Nanobody variants against Raineyella glutaredoxin

Target, glutaredoxin from Raineyella: MLGGMTSSKRLAAPDLAVVTIVESEACHVCAEANTVLADLGGEFPLAVERIDARSREGAALLQELRAAMTPLVLLDGAYVSSGRLSRRRLRRLLRARTREAA

Starting nanobody (VHH), numbered sequentially along the chain: EVQLVESGGGLVQPGGSLTLSCAASGSINSGYALAWYRQAPGKKRELVAGILGVNITYYMDSVKGRFTISRDNAKNSVYLQMNSLRAEDTAVYYCTAVEIDLELDEIKRYWGQGTLVTVSS

Modelled complex:
């Protein structure tokens, strides 16, 4: 979203944030992370992409980022956390993302 | 300090193809998420395709099956192959790199200057 500035060189962050979660079956911590994502989706425009940790894509992400535990969470494709997702940290990142646009 | 330079834009007829390239300079590593966005006149900038690592790709629905994103880490570059182009694909296409600074809980986002793609009869 453009912030109403006249400069064509400064680009705002895209309005919709993309969160990717690599998750396992029967994973309580993954369930907790999904609750955090649902709540934050009510506060910020989010698109959540879910990937099974046992899929080719999920396994590759876990290996590439050396993530020891699920869930692995990415924001706009960048690493946020592995294991328990901090609601406080993710909210702070989403707020920072919004200020990047201003 | 990442600098991104797009190339490959131009004028093409509907149904045609183009390959966009994005060369990164500076310190970029596998932790950066790379993506293409586009902005049509009077529209909001929108995600087109993204890639993390070598083989984790994602696409907006309107370009699935027509566009392919790829990455060459040795050349520090990302590509967007665009086939079966339509008038609605006309836009300035931007390459982006994103990394999260976990010490500061901040997002580092870098944009190229863009390359214009015009699809017109």
């Amino acid at each position: 979203m453009l912030g109403g500035m006249t400069s064509s060189k400064r680009l705002a962050a895209p309005d919709l944030a993309v969160v990717t979660i690599v998750e396992s079956e029967a994973c309580h911590v993954c369930a907790e992370a999904n609750t955090v994502l649902a709540d934050l989706g009510g506060e910020f425009p989010l698109a959540v992409e879910r990937i099974d940790a046992r899929s080719r894509e999920g396994a590759a992400l876990l290996q590439e980022l050396r993530a020891a535990m699920t869930p692995l969470v990415l924001l706009d494709g960048a690493y946020v956390s592995s294991g328990r997702l901090s609601r406080r940290r993710l909210r702070r990142l989403l707020r920072a993302r919004t200020r990047e646009a201003a | 300090e990442v600098q991104l330079v797009e190339s490959g834009g131009g004028l093409v007829q509907p149904g045609g193809s183009l390959t966009l390239s994005c060369a990164a300079s500076g310190s970029i590593n596998s932790g950066y998420a790379l993506a293409w966005y586009r902005q049509a006149p009077g529209k909001k900038r929108e995600l087109v395709a993204g890639i993390l690592g070598v083989n984790i790709t994602y696409y907006m629905d309107s370009v699935k099956g027509r566009f392919t994103i790829s990455r060459d880490n040795a050349k520090n570059s990302v590509y967007l192959q665009m086939n079966s182009l339509r008038a609605e694909d006309t836009a300035v296409y931007y390459c982006t790199a994103v990394e999260i600074d976990l010490e500061l809980d901040e997002i580092k986002r870098y944009w190229g200057q863009g390359t214009l793609v015009t699809v017109s009869s």

All structures and binding changes here are computed predictions, and none has been confirmed by measurement.

Design 1. The G31N/L52F variant is predicted to bind as tightly as its parent, the starting nanobody. Binder position 31, in CDR1, makes no lasting contact as either glycine or asparagine. In CDR2, F52 lies against target L65 as the leucine does, so the ring appears to replace one hydrophobic contact with an equivalent one. Neither edit is kept.

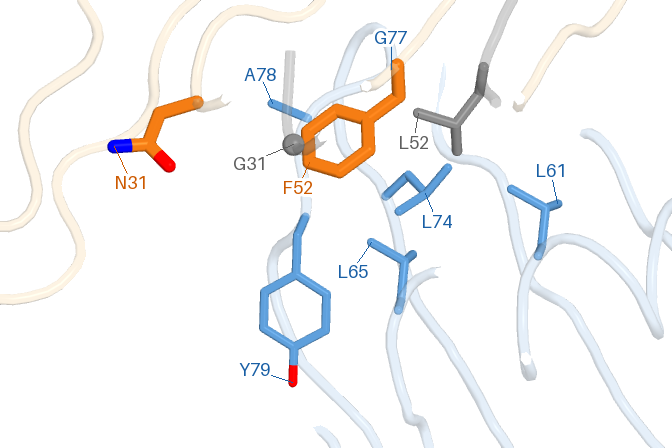
G31N/L52F near target L61, L65, L74 and Y79, with old side chains in gray, new ones in orange and target residues in blue. Throughout, dashed lines are the polar contacts of just the one model drawn; the text counts only contacts that most of the models share.

Design 2. If L52F alone is applied to the binder, binding is expected to stay flat. Here the ring leaves target L65 for L61, L74 and G77, and binder framework residue K44 gains a salt bridge with target D15. These new contacts bring no net benefit, and the parent stays the same.

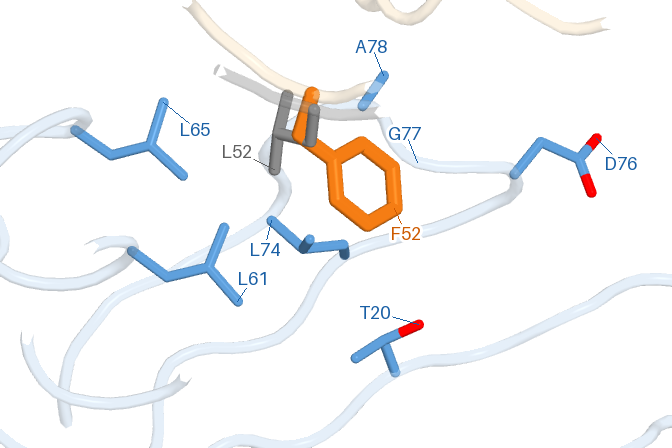
L52F with target L61, L65, L74 and G77 among the surrounding residues.

Design 3. Relative to the parent, A33G greatly strengthens the predicted association with the target. The CDR1 alanine rests on target G77 and A78, whereas glycine only grazes D76, G77 and A78. The binder shifts: its G31 forms a hydrogen bond with target Y79, backbone to backbone, its L52 reaches target T20, and its V54 backbone hydrogen-bonds to target E64. The alanine methyl probably acts as a wedge that keeps the neighboring residues from settling. This design becomes the parent.

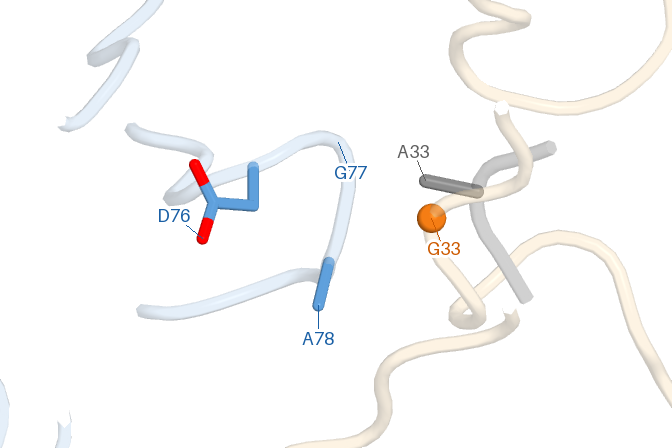
A33G beside target D76, G77 and A78.

Design 4. The computed outcome of G31L/L102W is a complex of about unchanged stability. Binder L31 keeps the backbone hydrogen bond with target Y79 and also leans against that residue. In CDR3, L102 contacts target Y79, V80 and R89, while W102 only brushes R89. A gain at one position may offset a loss at the other, but the pair does not separate them. Both edits are dropped.

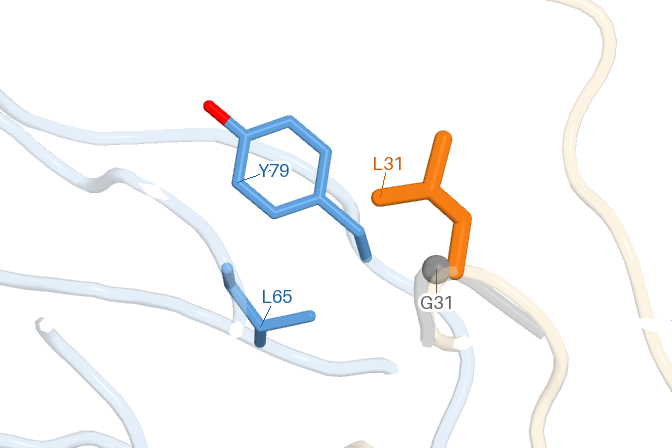
G31L with target L65 and Y79.

Design 5. In models of the complex, the L52Y/V54K variant binds less favorably than the parent. Binder Y52 adds a hydrogen bond to target T20 and a contact with G77, but gives up L61. Binder K54 retains the backbone hydrogen bond to target E64, yet no longer nestles against it and forms no salt bridge despite the opposite charge. Lost nonpolar contact at either CDR2 position could be responsible. The parent is retained.

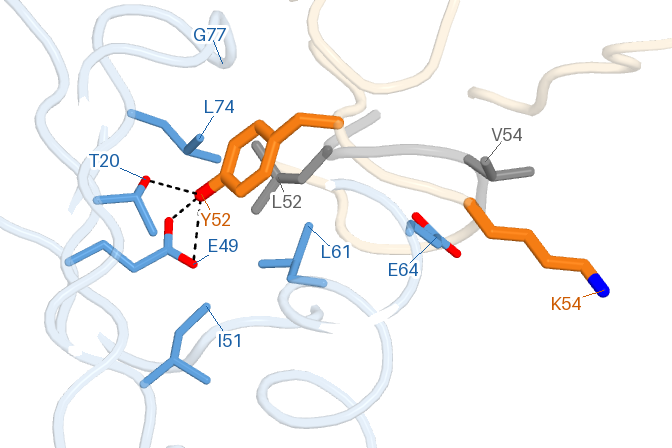
L52Y/V54K among target T20, L61, E64, L74 and G77.

Design 6. The G33L/L102D variant is predicted to bind far less tightly than the parent. It cannot be placed reliably on the target, so its contacts are unknown. Since removing just a methyl at binder position 33 helps in design 3, leucine plausibly collides with target D76 to A78. Aspartate at binder position 102 also replaces a hydrophobic contact residue and may share the blame. Neither edit goes forward.

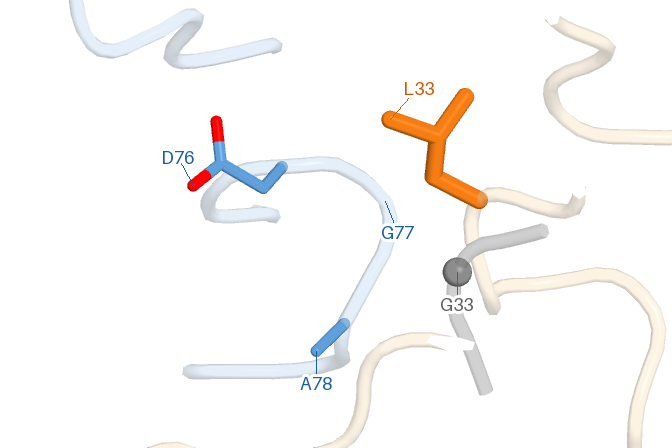
G33L and target D76, G77 and A78.

Design 7. If G53S/L102D is applied, binding is expected to go down. Binder D102 forms a salt bridge with target R89 in place of the leucine's contacts with target Y79, V80 and R89. In CDR2, S53 skims target L61 and E64 as glycine does. Binder S30 gains contact with target E64, but the V54 backbone loses its hydrogen bond to that residue. Either edit could carry the cost, which the salt bridge apparently does not cover. Both are discarded.

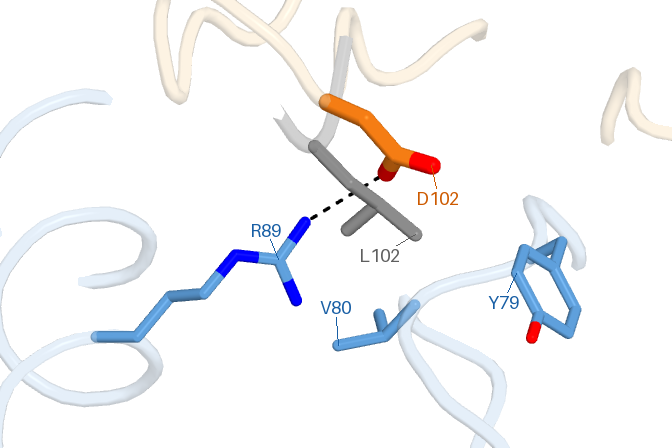
L102D with target Y79, V80 and R89.

Design 8. Relative to the parent, L52M/V98K/I107V does not appreciably alter the modelled association. Binder M52 keeps target T20, L61 and L74 and adds G77. In CDR3, K98 gives up target A78 and forms a salt bridge with target D76, but sits near the like charge of target R97, and binder R109 loses its own bridge to D76. Binder V107 trades target A96 for L93, while binder L102 leaves target R89. The exchanges seem to cancel, and the parent stands.

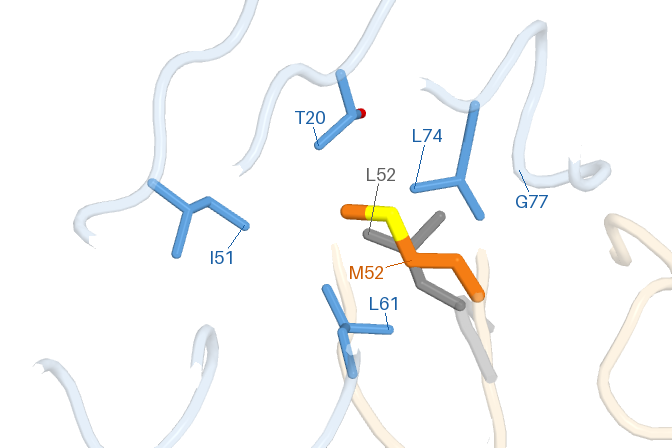
L52M near target T20, I51, L61, L74 and G77.

Design 9. As computed, L52I leaves the stability of the complex essentially unchanged. Isoleucine keeps target T20 and L61 and swaps L74 for G77. Elsewhere, binder G33 gains a backbone hydrogen bond with target G77, binder I107 moves from target A96 to L93, and binder L102 loses target R89. This part of the target appears to accept several hydrophobic shapes. The edit is not kept.

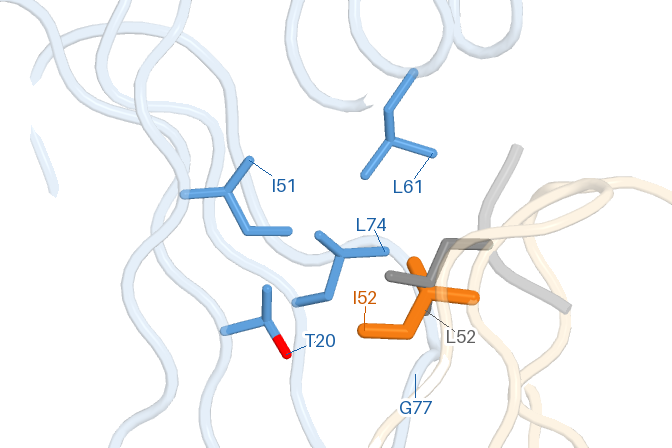
L52I surrounded by target T20, I51, L61, L74 and G77.

Design 10. In models of the complex, the N55Y variant binds as favorably as the parent. Asparagine and tyrosine at this CDR2 position both make only glancing contact with target E64. The larger ring finds no additional surface to cover, which probably explains the flat result. The parent keeps N55.

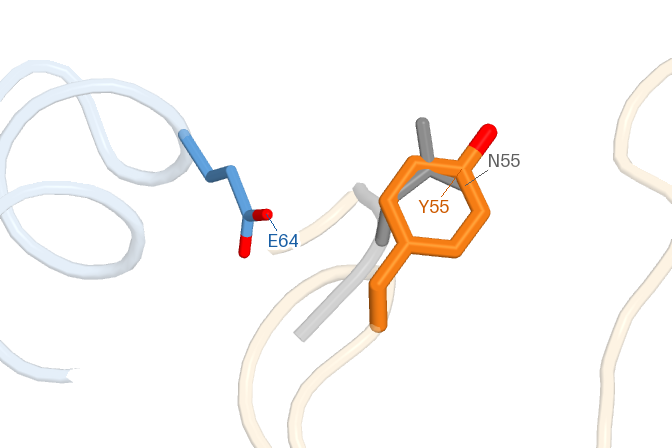
N55Y next to target E64.

Design 11. The G33R variant is predicted to form a far weaker complex than the parent. Glycine lies lightly against target D76, G77 and A78, whereas the arginine variant has no dependable bound arrangement. A nearby aspartate might seem to invite a positive charge, but the results with alanine, leucine and now arginine suggest that there is too little room for a side chain. Binder G33 stays.

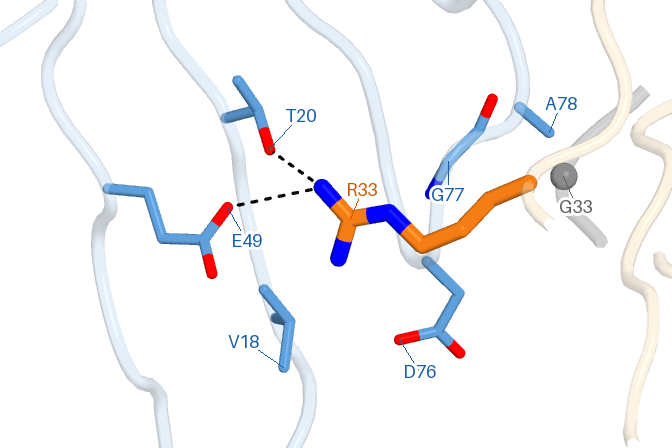
G33R with target V18, T20, E49, D76, G77 and A78.

Design 12. If V54L/K108Y is applied, binding is expected to go up. Like valine, binder L54 rests against target E64 and hydrogen-bonds to it through the backbone. In CDR3, K108 has no stable partner, while Y108 just reaches target E100, and the backbone of neighboring binder R109 gains a hydrogen bond to that glutamate. The new bond or the larger leucine surface may account for the gain, but neither edit is tested alone. Both are carried forward in the new parent.

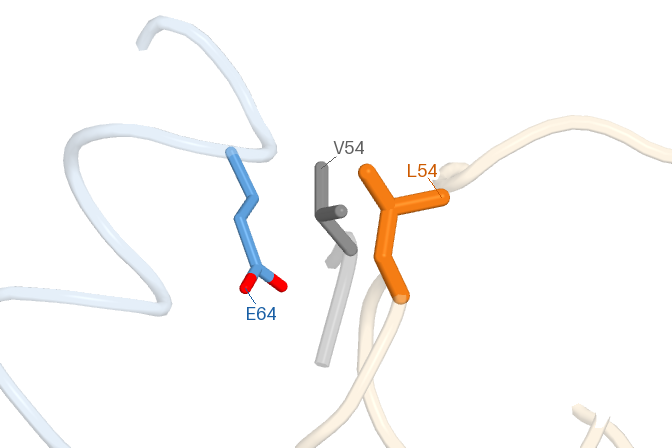
V54L beside target E64.

Design 13. Relative to the parent, G53P leaves the predicted association about the same. Glycine only grazes target L61, E64 and L65, while proline sits against L61 and the binder repositions. Binder L54 gains target A60, and binder Y58 gains target V18 and E49. In return, the hydrogen bonds from binder S30 to target E64 and from binder G31 to target Y79 disappear, as does the contact between binder L52 and target L61. The two arrangements seem comparable, and the edit is dropped.

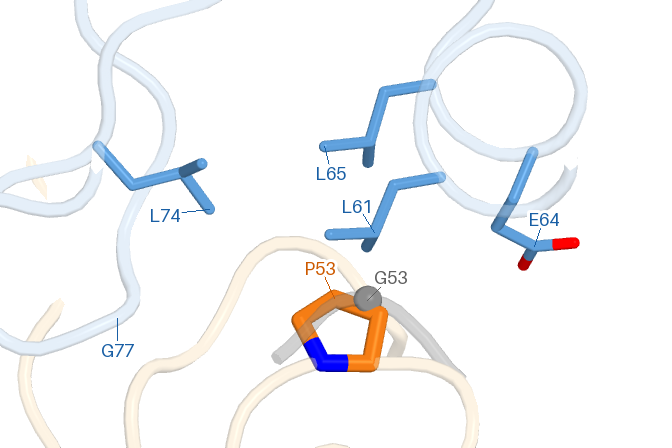
G53P near target L61, E64, L65, L74 and G77.

Design 14. The computed effect of G53S is to destabilize the complex. Serine has only a faint contact with target E64. Binder L54 loses both its close fit and its hydrogen bond with that residue, and binder R109 loses its hydrogen bond to target E100. New contacts from binder S30 and Y58, to target E64 and V18 respectively, do not make up the difference. The backbone bond from binder position 54 also breaks in design 7 but survives proline, so serine may unsettle this part of CDR2. The parent is unchanged.

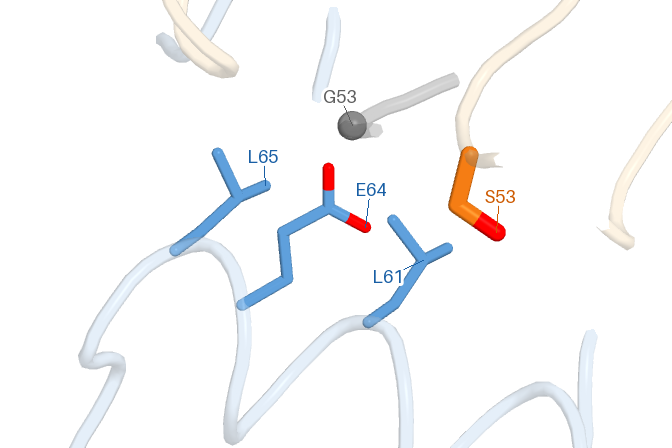
G53S with target L61, E64 and L65.

Design 15. In models of the complex, the L52V/N55G/R109F variant binds more favorably than the parent. In CDR3, R109 forms a salt bridge with target D76 but lies close to the positive target R97. F109 gives up that bridge and the hydrogen bond to target E100, keeps target A13 and P14, and lies against both D76 and R97. Binder V52 holds target L61 and L74 without T20, and binder G55 has no lasting contact. Binder Y58 gains target V18, while binder R45 and V98 lose target L11 and A78, respectively. Replacing charge repulsion with a neutral ring is a plausible cause, though the edits are not separated. This design becomes the parent.

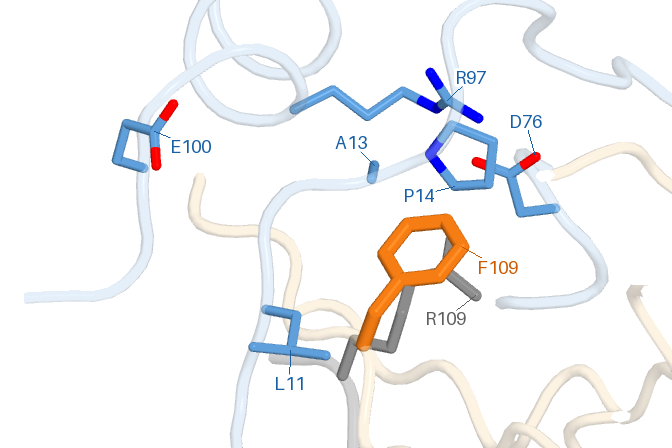
R109F among target L11, A13, P14, D76, R97 and E100.

Design 16. The I56L variant is predicted to bind as tightly as the parent. Both isomers, in CDR2, rest on the target's helical residues E57 and L61, and leucine also reaches target I51. Their matching size and hydrophobicity probably matter more than the added contact. The edit is not kept.

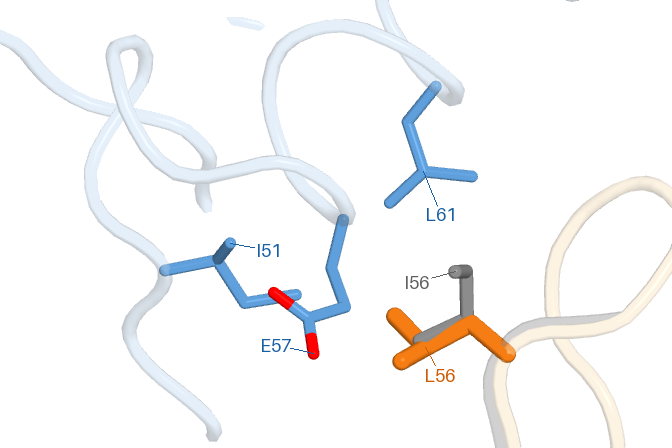
I56L with target I51, E57 and L61.

The best variant overall is design 15, which carries A33G/L52V/V54L/N55G/K108Y/R109F. It is predicted to bind far better than the starting nanobody, and its interface is modelled with confidence.

Final sequence: EVQLVESGGGLVQPGGSLTLSCAASGSINSGYGLAWYRQAPGKKRELVAGIVGLGITYYMDSVKGRFTISRDNAKNSVYLQMNSLRAEDTAVYYCTAVEIDLELDEIYFYWGQGTLVTVSS

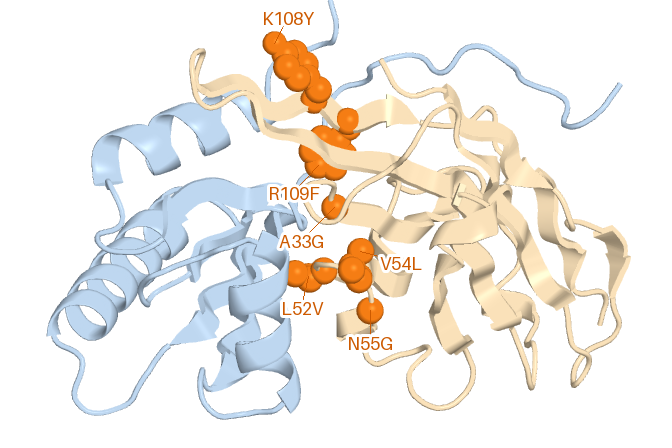
The whole final complex, with the target in pale blue, the binder in pale orange and side chains that differ from the start as orange spheres.

Against this target, the predictions most clearly favor glycine at binder position 33, where the backbone hydrogen-bonds to target G77. In CDR2 they favor hydrophobic side chains at 52 and 56, around target L61, with some freedom of shape. They also favor an aliphatic residue at 54 whose backbone stays bonded to target E64. Position 55 appears to matter little.

In CDR3, the best model has hydrophobic I100, L102 and I107 covering the target's strand residues L75, A78, Y79 and V80 and helical residues R89, L93, A96 and R97. Binder Y108 and F109 belong to favored combinations, though neither is assessed alone. Charged binder residues supply salt bridges: D105 with target R89 and R92, E106 with target R99, and framework K44 with target D15. The framework aromatics Y37 and W111 meet target P14. These charged and framework positions, like binder I100, are never varied, so their roles rest on modelled contacts only.

The predictions disfavor every side chain tried at binder position 33, as well as serine at 53. Designs that exchange a hydrophobic binder residue for a charge at 54, 98 or 102 show no predicted gain, even with an opposite charge nearby on the target.